# Minibinder mutations against a CheY-like receiver

The target is a response regulator with a CheY-like receiver, from Gammaproteobacteria.

Target sequence: MSFKLLIVDDSQVCLMLTRGYVQSFRPDWSCSTAGSAEEAMTLIELQHFDAYSLDYNLPGRNGLELARWIRGRDQHCFIGLLTSNIMNYIEDQAMTDKINYYRKPAKPDVIQQFVSDIERYTLCT

Starting binder sequence: PPLTEEEQERRGRRIMEELYDLLMKGKINEAEARAMARRALKDSPDMLDFALFAIKAVMPELAAQ

Here is the predicted structure of the unmutated complex.
Amino acid sequence: MSFKLLIVDDSQVCLMLTRGYVQSFRPDWSCSTAGSAEEAMTLIELQHFDAYSLDYNLPGRNGLELARWIRGRDQHCFIGLLTSNIMNYIEDQAMTDKINYYRKPAKPDVIQQFVSDIERYTLCT
Amino acid sequence: PPLTEEEQERRGRRIMEELYDLLMKGKINEAEARAMARRALKDSPDMLDFALFAIKAVMPELAAQ
């Protein structure tokens, strides 16, 4: 079974870029995309994902709220939250639920760090 | 008052989506998209840099259409 990543972002350009760079680093990973928290929750109900890349600014339910919903269902998956500004409140909430955060914009070096963090996480589990 | 980082990021993403749509429809070329990005994002250096990167990155996909 291939490693399954779900990328959630309401920007088509950002979805394309993130998937492309993740696949260049790990062509053996299966990458799915969703344009909203609601679409993401629908996909999660239909299949298992090992890791998540969540944009904070999603319409309706934001990325942190989505991350907490995912964590309530799966204690072992890797969750990455991308935010344009790291605020102490968001950082404190992310640490509480074992959510990893990354600074936007998600340039290739940020995406590479995200992939490396997942690789280290999976080696320890 | 100046835009916050969050507002700058949101505005920059909207501009990137507009430029991508225009590129997809063949209404502008890469050089025009880069010039429009520079004018629209001159006060947001991080978002300008990201937009220019994004424009370059999508061109191979558009050429395959």

All structures and outcomes here are computed predictions, untested by experiment.

## A54->L

With A54->L, in helix 3 of the starting binder, the modelled interaction gets stronger. Alanine only grazes target V13 and L17, whereas leucine rests against both and against M16, probably filling out this hydrophobic patch.

The binder also shifts. Its Y20 gains a hydrogen bond to target Q12, its F53 meets G20 and its E61 pairs with R19, while its E5 loses a salt bridge to R103. These changes may share in the benefit. The mutant becomes the parent sequence.

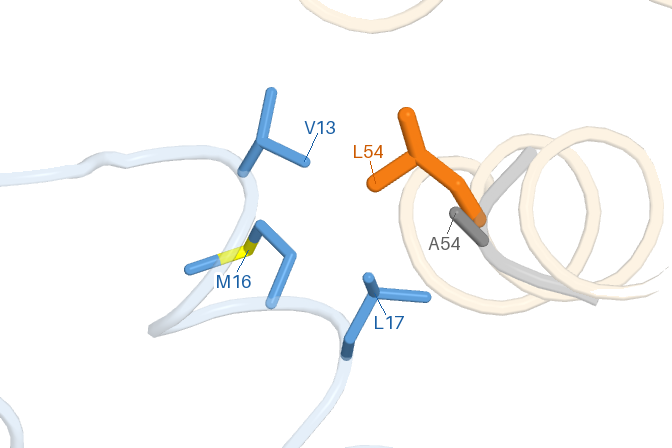
A54->L beside target V13, M16 and L17, with the old binder laid onto the new pose (old side chain gray, new orange, target residues blue). In every panel, a dashed line is a polar contact in that particular model; the text counts only contacts that most of the models share.

## D46->E

The calculation favors D46->E in helix 3. Aspartate hardly reaches target K107, but glutamate forms a salt bridge with it. The charge is unchanged, so the extra methylene's reach is the likely advantage. The mutation is carried forward.

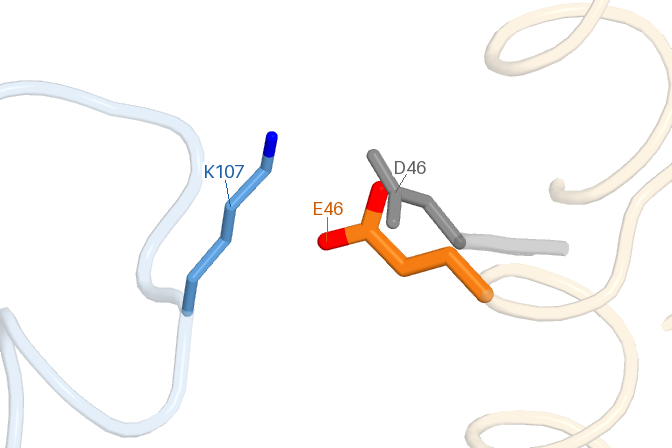
D46->E beside target K107.

## L54->V

Predicted binding is much weaker with L54->V. Leucine lies against target V13, M16 and L17, while the mutant cannot be placed reliably. Valine may be too short for the patch, and its beta branching suits a helix less well. Leucine stays.

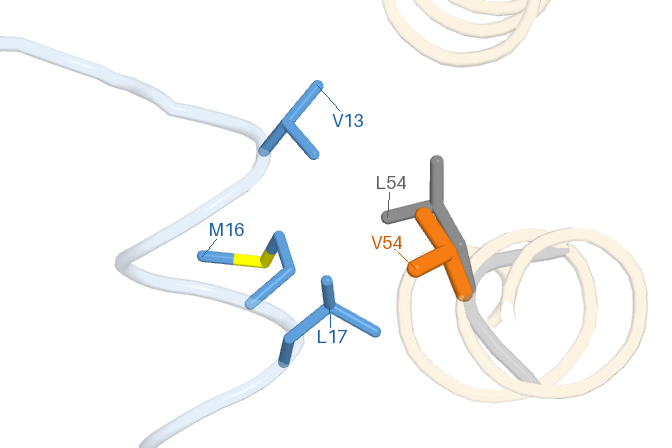
L54->V laid onto the earlier design's pose, with target V13, M16 and L17.

## E46->Q

E46->Q is predicted to be very harmful to this parent sequence. Glutamine keeps the length but lacks the charge for a salt bridge with target K107. That loss may matter in this background, though there is no dependable model of the complex to confirm it. Glutamate is retained.

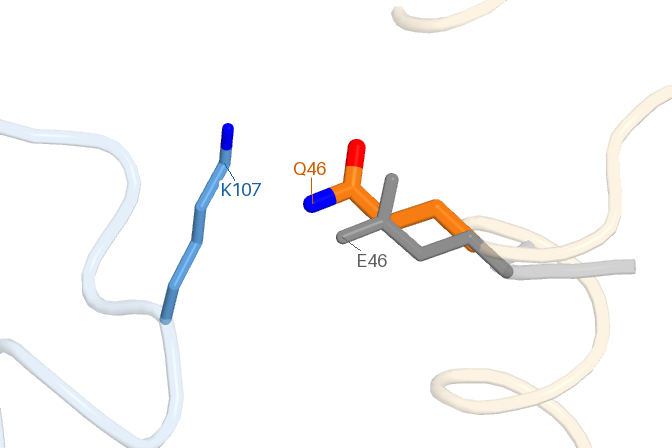
E46->Q with target K107.

## Y20->W

In helix 1, Y20->W is strongly disfavored by the calculation. Tyrosine hydrogen-bonds to target Q12 and sits against Q12 and V13. Tryptophan yields no convincing binding arrangement, perhaps because it is bulkier and lacks the hydroxyl. The mutation is dropped.

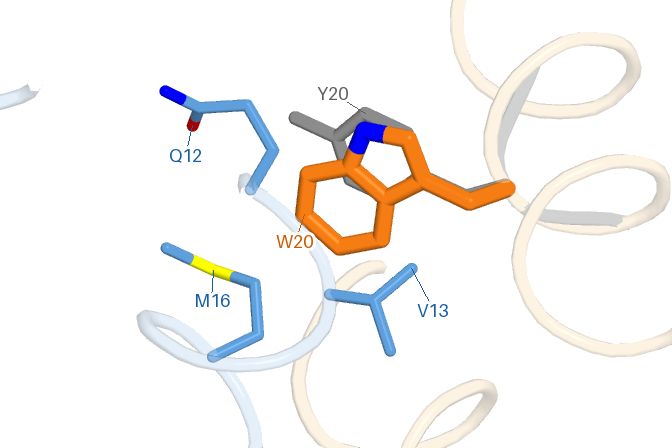
Y20->W superimposed on the earlier design's pose, near target Q12, V13 and M16.

## E61->V

The modelled interaction gets weaker with E61->V in helix 3. Glutamate leans on target M16 and forms a salt bridge with R19, whereas valine makes no lasting contact.

The binder shifts, its E5 and E9 gaining salt bridges to target R103 and K104. Meanwhile, binder Y20, F53 and L54 lose their packing with target Q12, G20 and M16, respectively. The new charge pairs apparently do not compensate, and E61 remains.

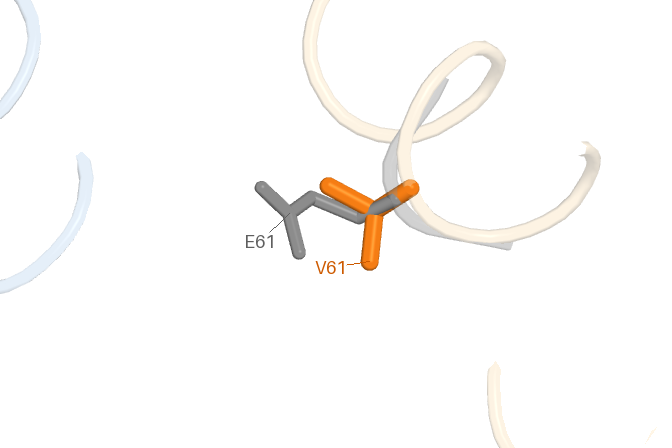
E61->V with the old binder laid onto the new pose and no target residue close enough to draw.

## Y20->V

Y20->V is expected to hurt badly. Valine's side chain can neither hydrogen-bond to target Q12 nor offer a ring to V13, and the mutant's placement is uncertain. Together with the tryptophan result, this suggests a need for tyrosine's particular shape and polarity. The parent sequence is unchanged.

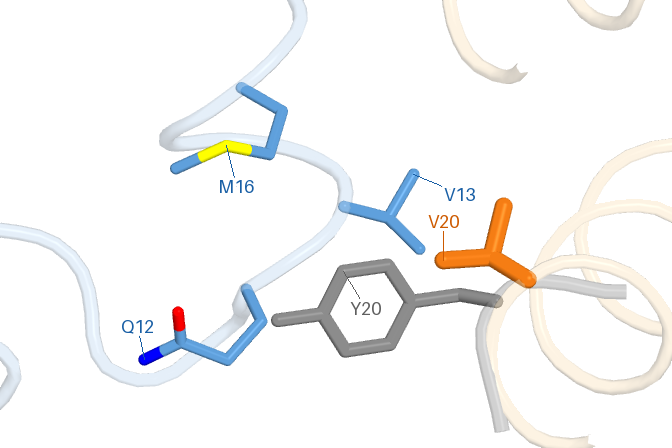
Y20->V laid onto the earlier design's pose, beside target Q12, V13 and M16.

## V58->G

V58->G, in helix 3, makes predicted binding far weaker. Valine only brushes target M16, so that contact hardly explains why the mutant has no trustworthy bound model. Glycine's flexibility may instead destabilize the helix. Valine is kept.

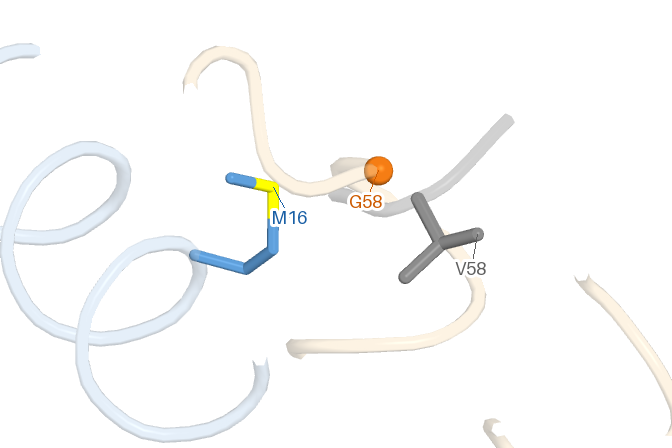
V58->G overlaid on the earlier design's pose, with target M16.

## R13->M

R13->M, in helix 1, is predicted to be helpful. Arginine has no consistent target partner in the parent sequence, despite its salt bridges in the starting design. Methionine lightly touches target V13, C14, L17 and P105, and binder V58 settles against target M16. An uncharged chain probably suits these nonpolar surroundings better. This mutant is the new parent sequence.

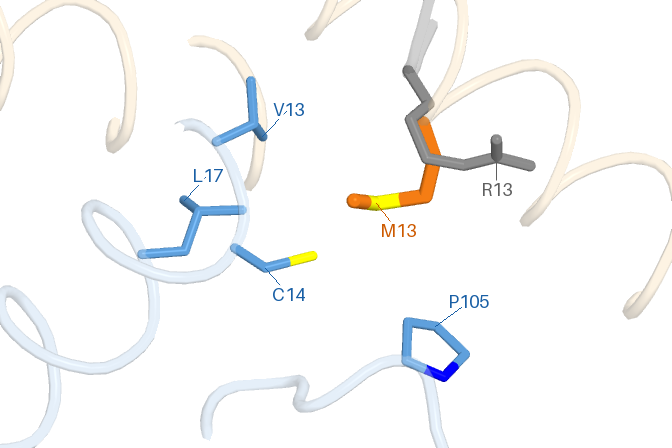
R13->M among target V13, C14, L17 and P105.

## E61->K

The charge reversal E61->K is predicted to be harmless, though it brings no gain. Lysine gives up the salt bridge to target R19 but still lies against M16. Elsewhere, binder M13 meets target P105, and binder E46 nears the like-charged target D109. Since lysine is tolerated and valine is not, length seems more important here than charge. The parent sequence keeps E61.

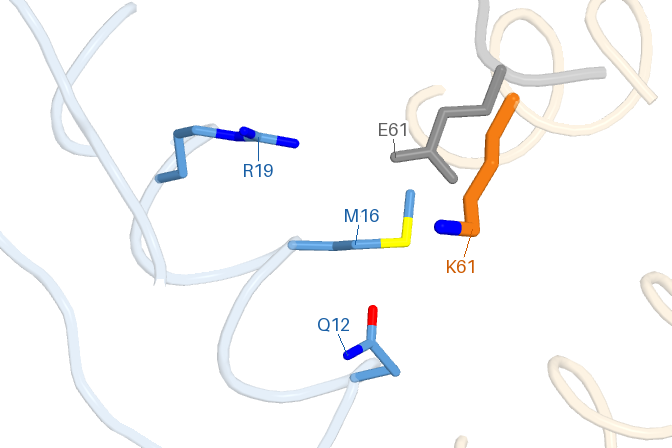
E61->K near target Q12, M16 and R19.

## L54->Y

The calculation heavily disfavors L54->Y. Leucine nestles against target V13 and L17 in this parent sequence, but no credible complex emerges with tyrosine. Its large, rigid ring probably cannot fit the same space, and the mutant is set aside.

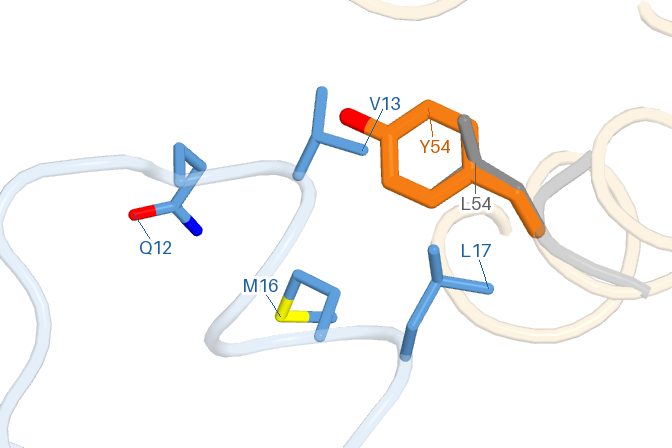
L54->Y with target Q12, V13, M16 and L17.

## L54->V with binder M13

Repeated after R13->M, L54->V again leaves the modelled interaction much weaker. This time the contacts can be read: valine retains target L17 but loses V13, consistent with insufficient reach. Binder M13 and F53 gain packing with target L17, and binder M16 with target V13, evidently without making up the difference. L54 stays.

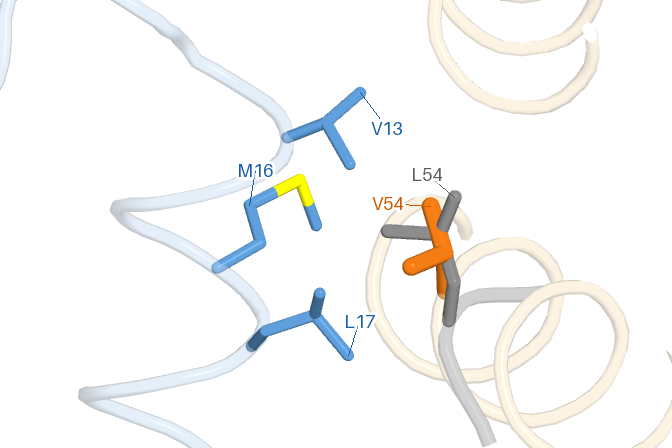
L54->V beside target V13, M16 and L17.

## F50->M

Predicted binding is stronger with F50->M in helix 3. Phenylalanine contacts target L17, Y21 and the stretch from P105 to P108, while methionine keeps only K107 and P108. Binder M13 gains packing with target P105, and binder E46 approaches the like charge of target D109.

The contacts do not readily explain the gain, although a slimmer, more flexible side chain may let its neighbors seat better. M50 joins the parent sequence.

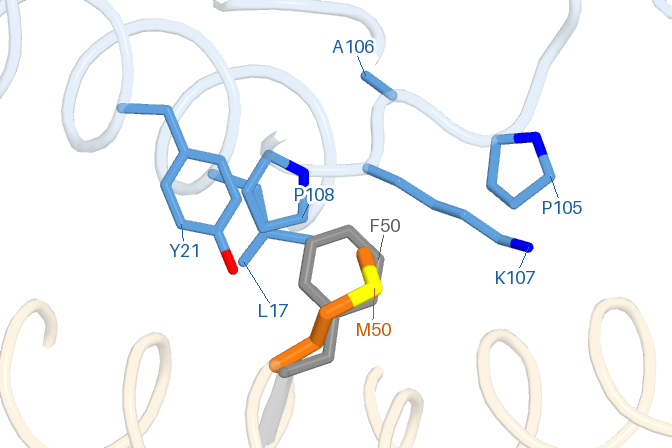
F50->M with target L17, Y21, P105, A106, K107 and P108.

## F53->M

F53->M, also in helix 3, is expected to hurt. Phenylalanine lies over target G20 and Y21. Methionine touches both and adds target L17, as does binder M50, so wider contact is not enough. A flat ring may better cover the surface that glycine leaves open. F53 is retained.

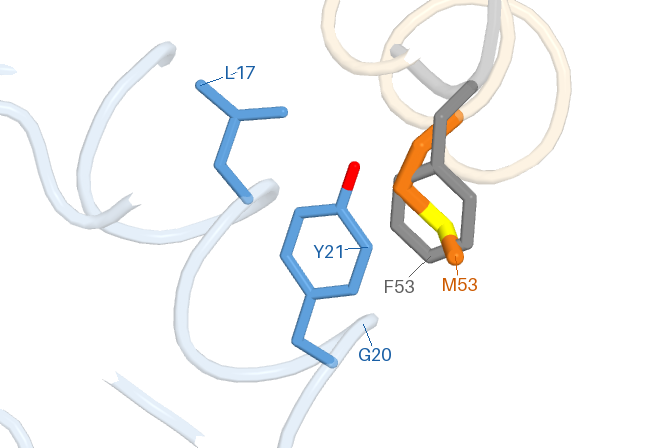
F53->M beside target L17, G20 and Y21.

## L54->N

With L54->N, predicted binding is weaker. Of leucine's target partners V13, M16 and L17, asparagine holds only L17, although binder M13 and M16 pick up target L17 and V13, respectively. A short, polar amide is probably a poor match for this hydrophobic patch. The mutation is not adopted.

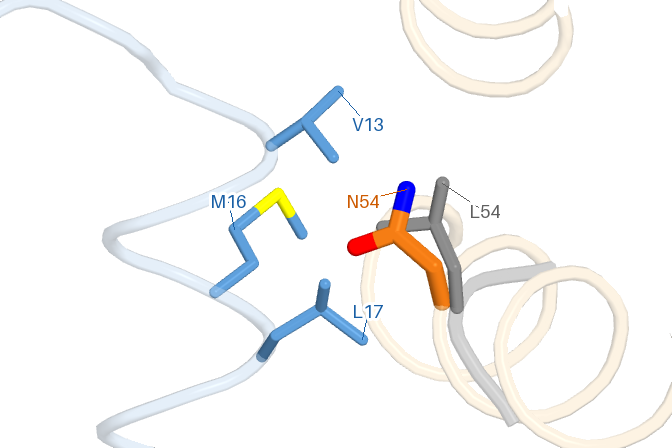
L54->N near target V13, M16 and L17.

## F53->P

The modelled interaction gets far weaker with F53->P. The ring's contacts with target G20 and Y21 vanish, and proline finds no stable partner. Binder M50 also loses target P108, while binder M13 gains L17. Proline probably distorts helix 3 as well as removing the aromatic surface. Phenylalanine stays.

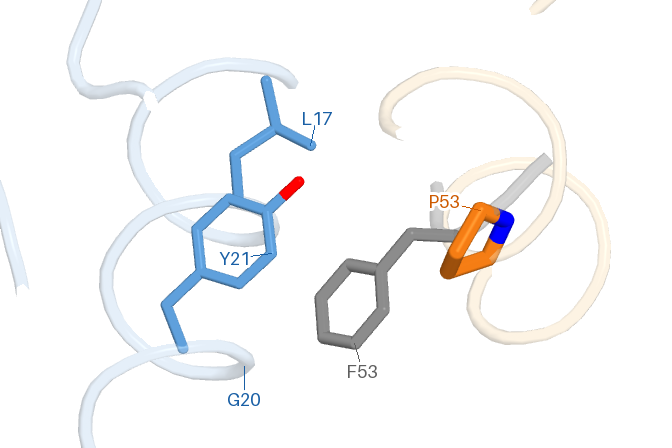
F53->P with target L17, G20 and Y21.

## M50->L

M50->L leaves predicted binding about the same. Methionine rests on target K107 and P108, whereas leucine contacts L17, Y21, P105 and K107. Either medium-sized nonpolar chain seems to serve, despite their different footprints. The parent sequence retains methionine.

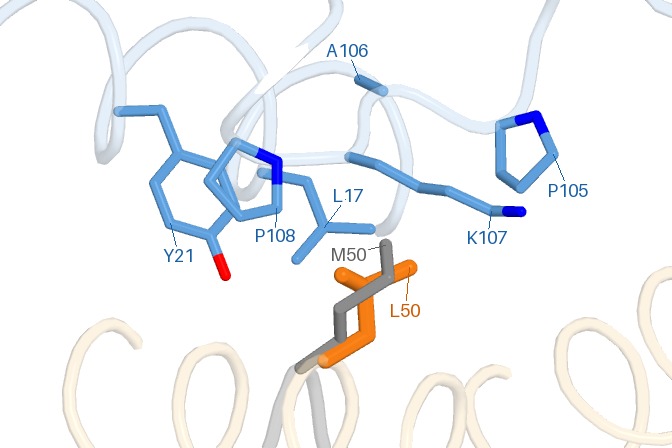
M50->L among target L17, Y21, P105, A106, K107 and P108.

## E46->Q with binder M13 and M50

In the current parent sequence, E46->Q is predicted to be harmless, with no clear gain. Glutamine still lies against target K107, replaces the salt bridge with a hydrogen bond, and removes a negative charge near target D109.

Relief of that repulsion may offset the lost bridge. This like-charge contact is absent from the earlier parent sequence, which could explain why the same mutation fares so poorly there. E46 is kept.

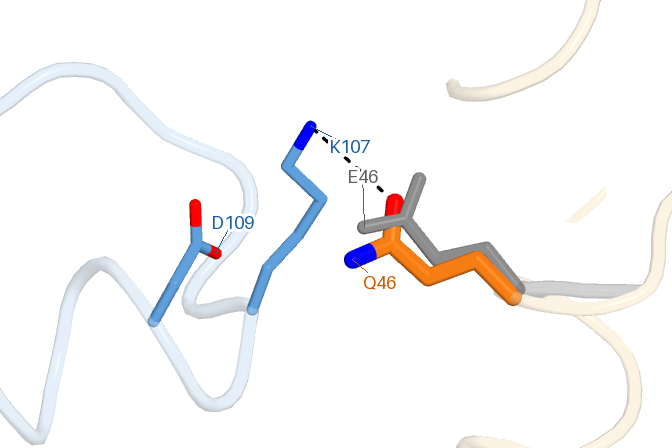
E46->Q beside target K107 and D109.

## A54->L, D46->E, R13->M and F50->M together

The best design carries these four mutations. Its predicted binding is far stronger than that of the starting binder, and its interface is modelled with confidence.

Final binder sequence: PPLTEEEQERRGMRIMEELYDLLMKGKINEAEARAMARRALKDSPEMLDMALFLIKAVMPELAAQ

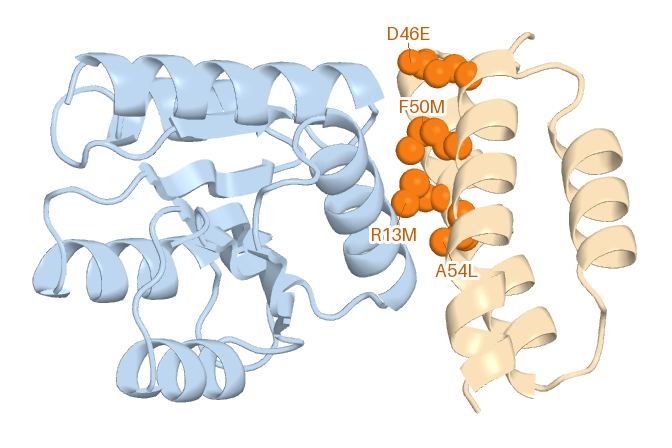
The whole final complex, with the target pale blue, the binder pale orange and the side chains that differ from the start as orange spheres.

## What this target wants from a binder

The predictions favor well-fitted nonpolar cover for target V13, M16 and L17. Binder position 54 supplies it best with leucine, ahead of smaller, polar or aromatic alternatives. Around it, they favor binder Y20 against target Q12 and V13, binder F53 over target G20 and Y21, and binder V58 beside target M16. Toward target P105 to P108, methionine is preferred to arginine at binder position 13, and methionine or leucine suits position 50.

At the polar edges, the calculation prefers reach. Glutamate at binder position 46 is the most consistent partner for target K107, with glutamine tolerated in only one background. Position 61 accepts glutamate or lysine. In the final model, binder E5 and E9 also pair with target K107, E9 with R103, and binder E17 hydrogen-bonds to target S11, though no mutant tests these contacts.

The predictions argue against glycine at binder position 58, proline or methionine at 53, valine at 20, 54 or 61, and larger aromatic replacements at 20 or 54.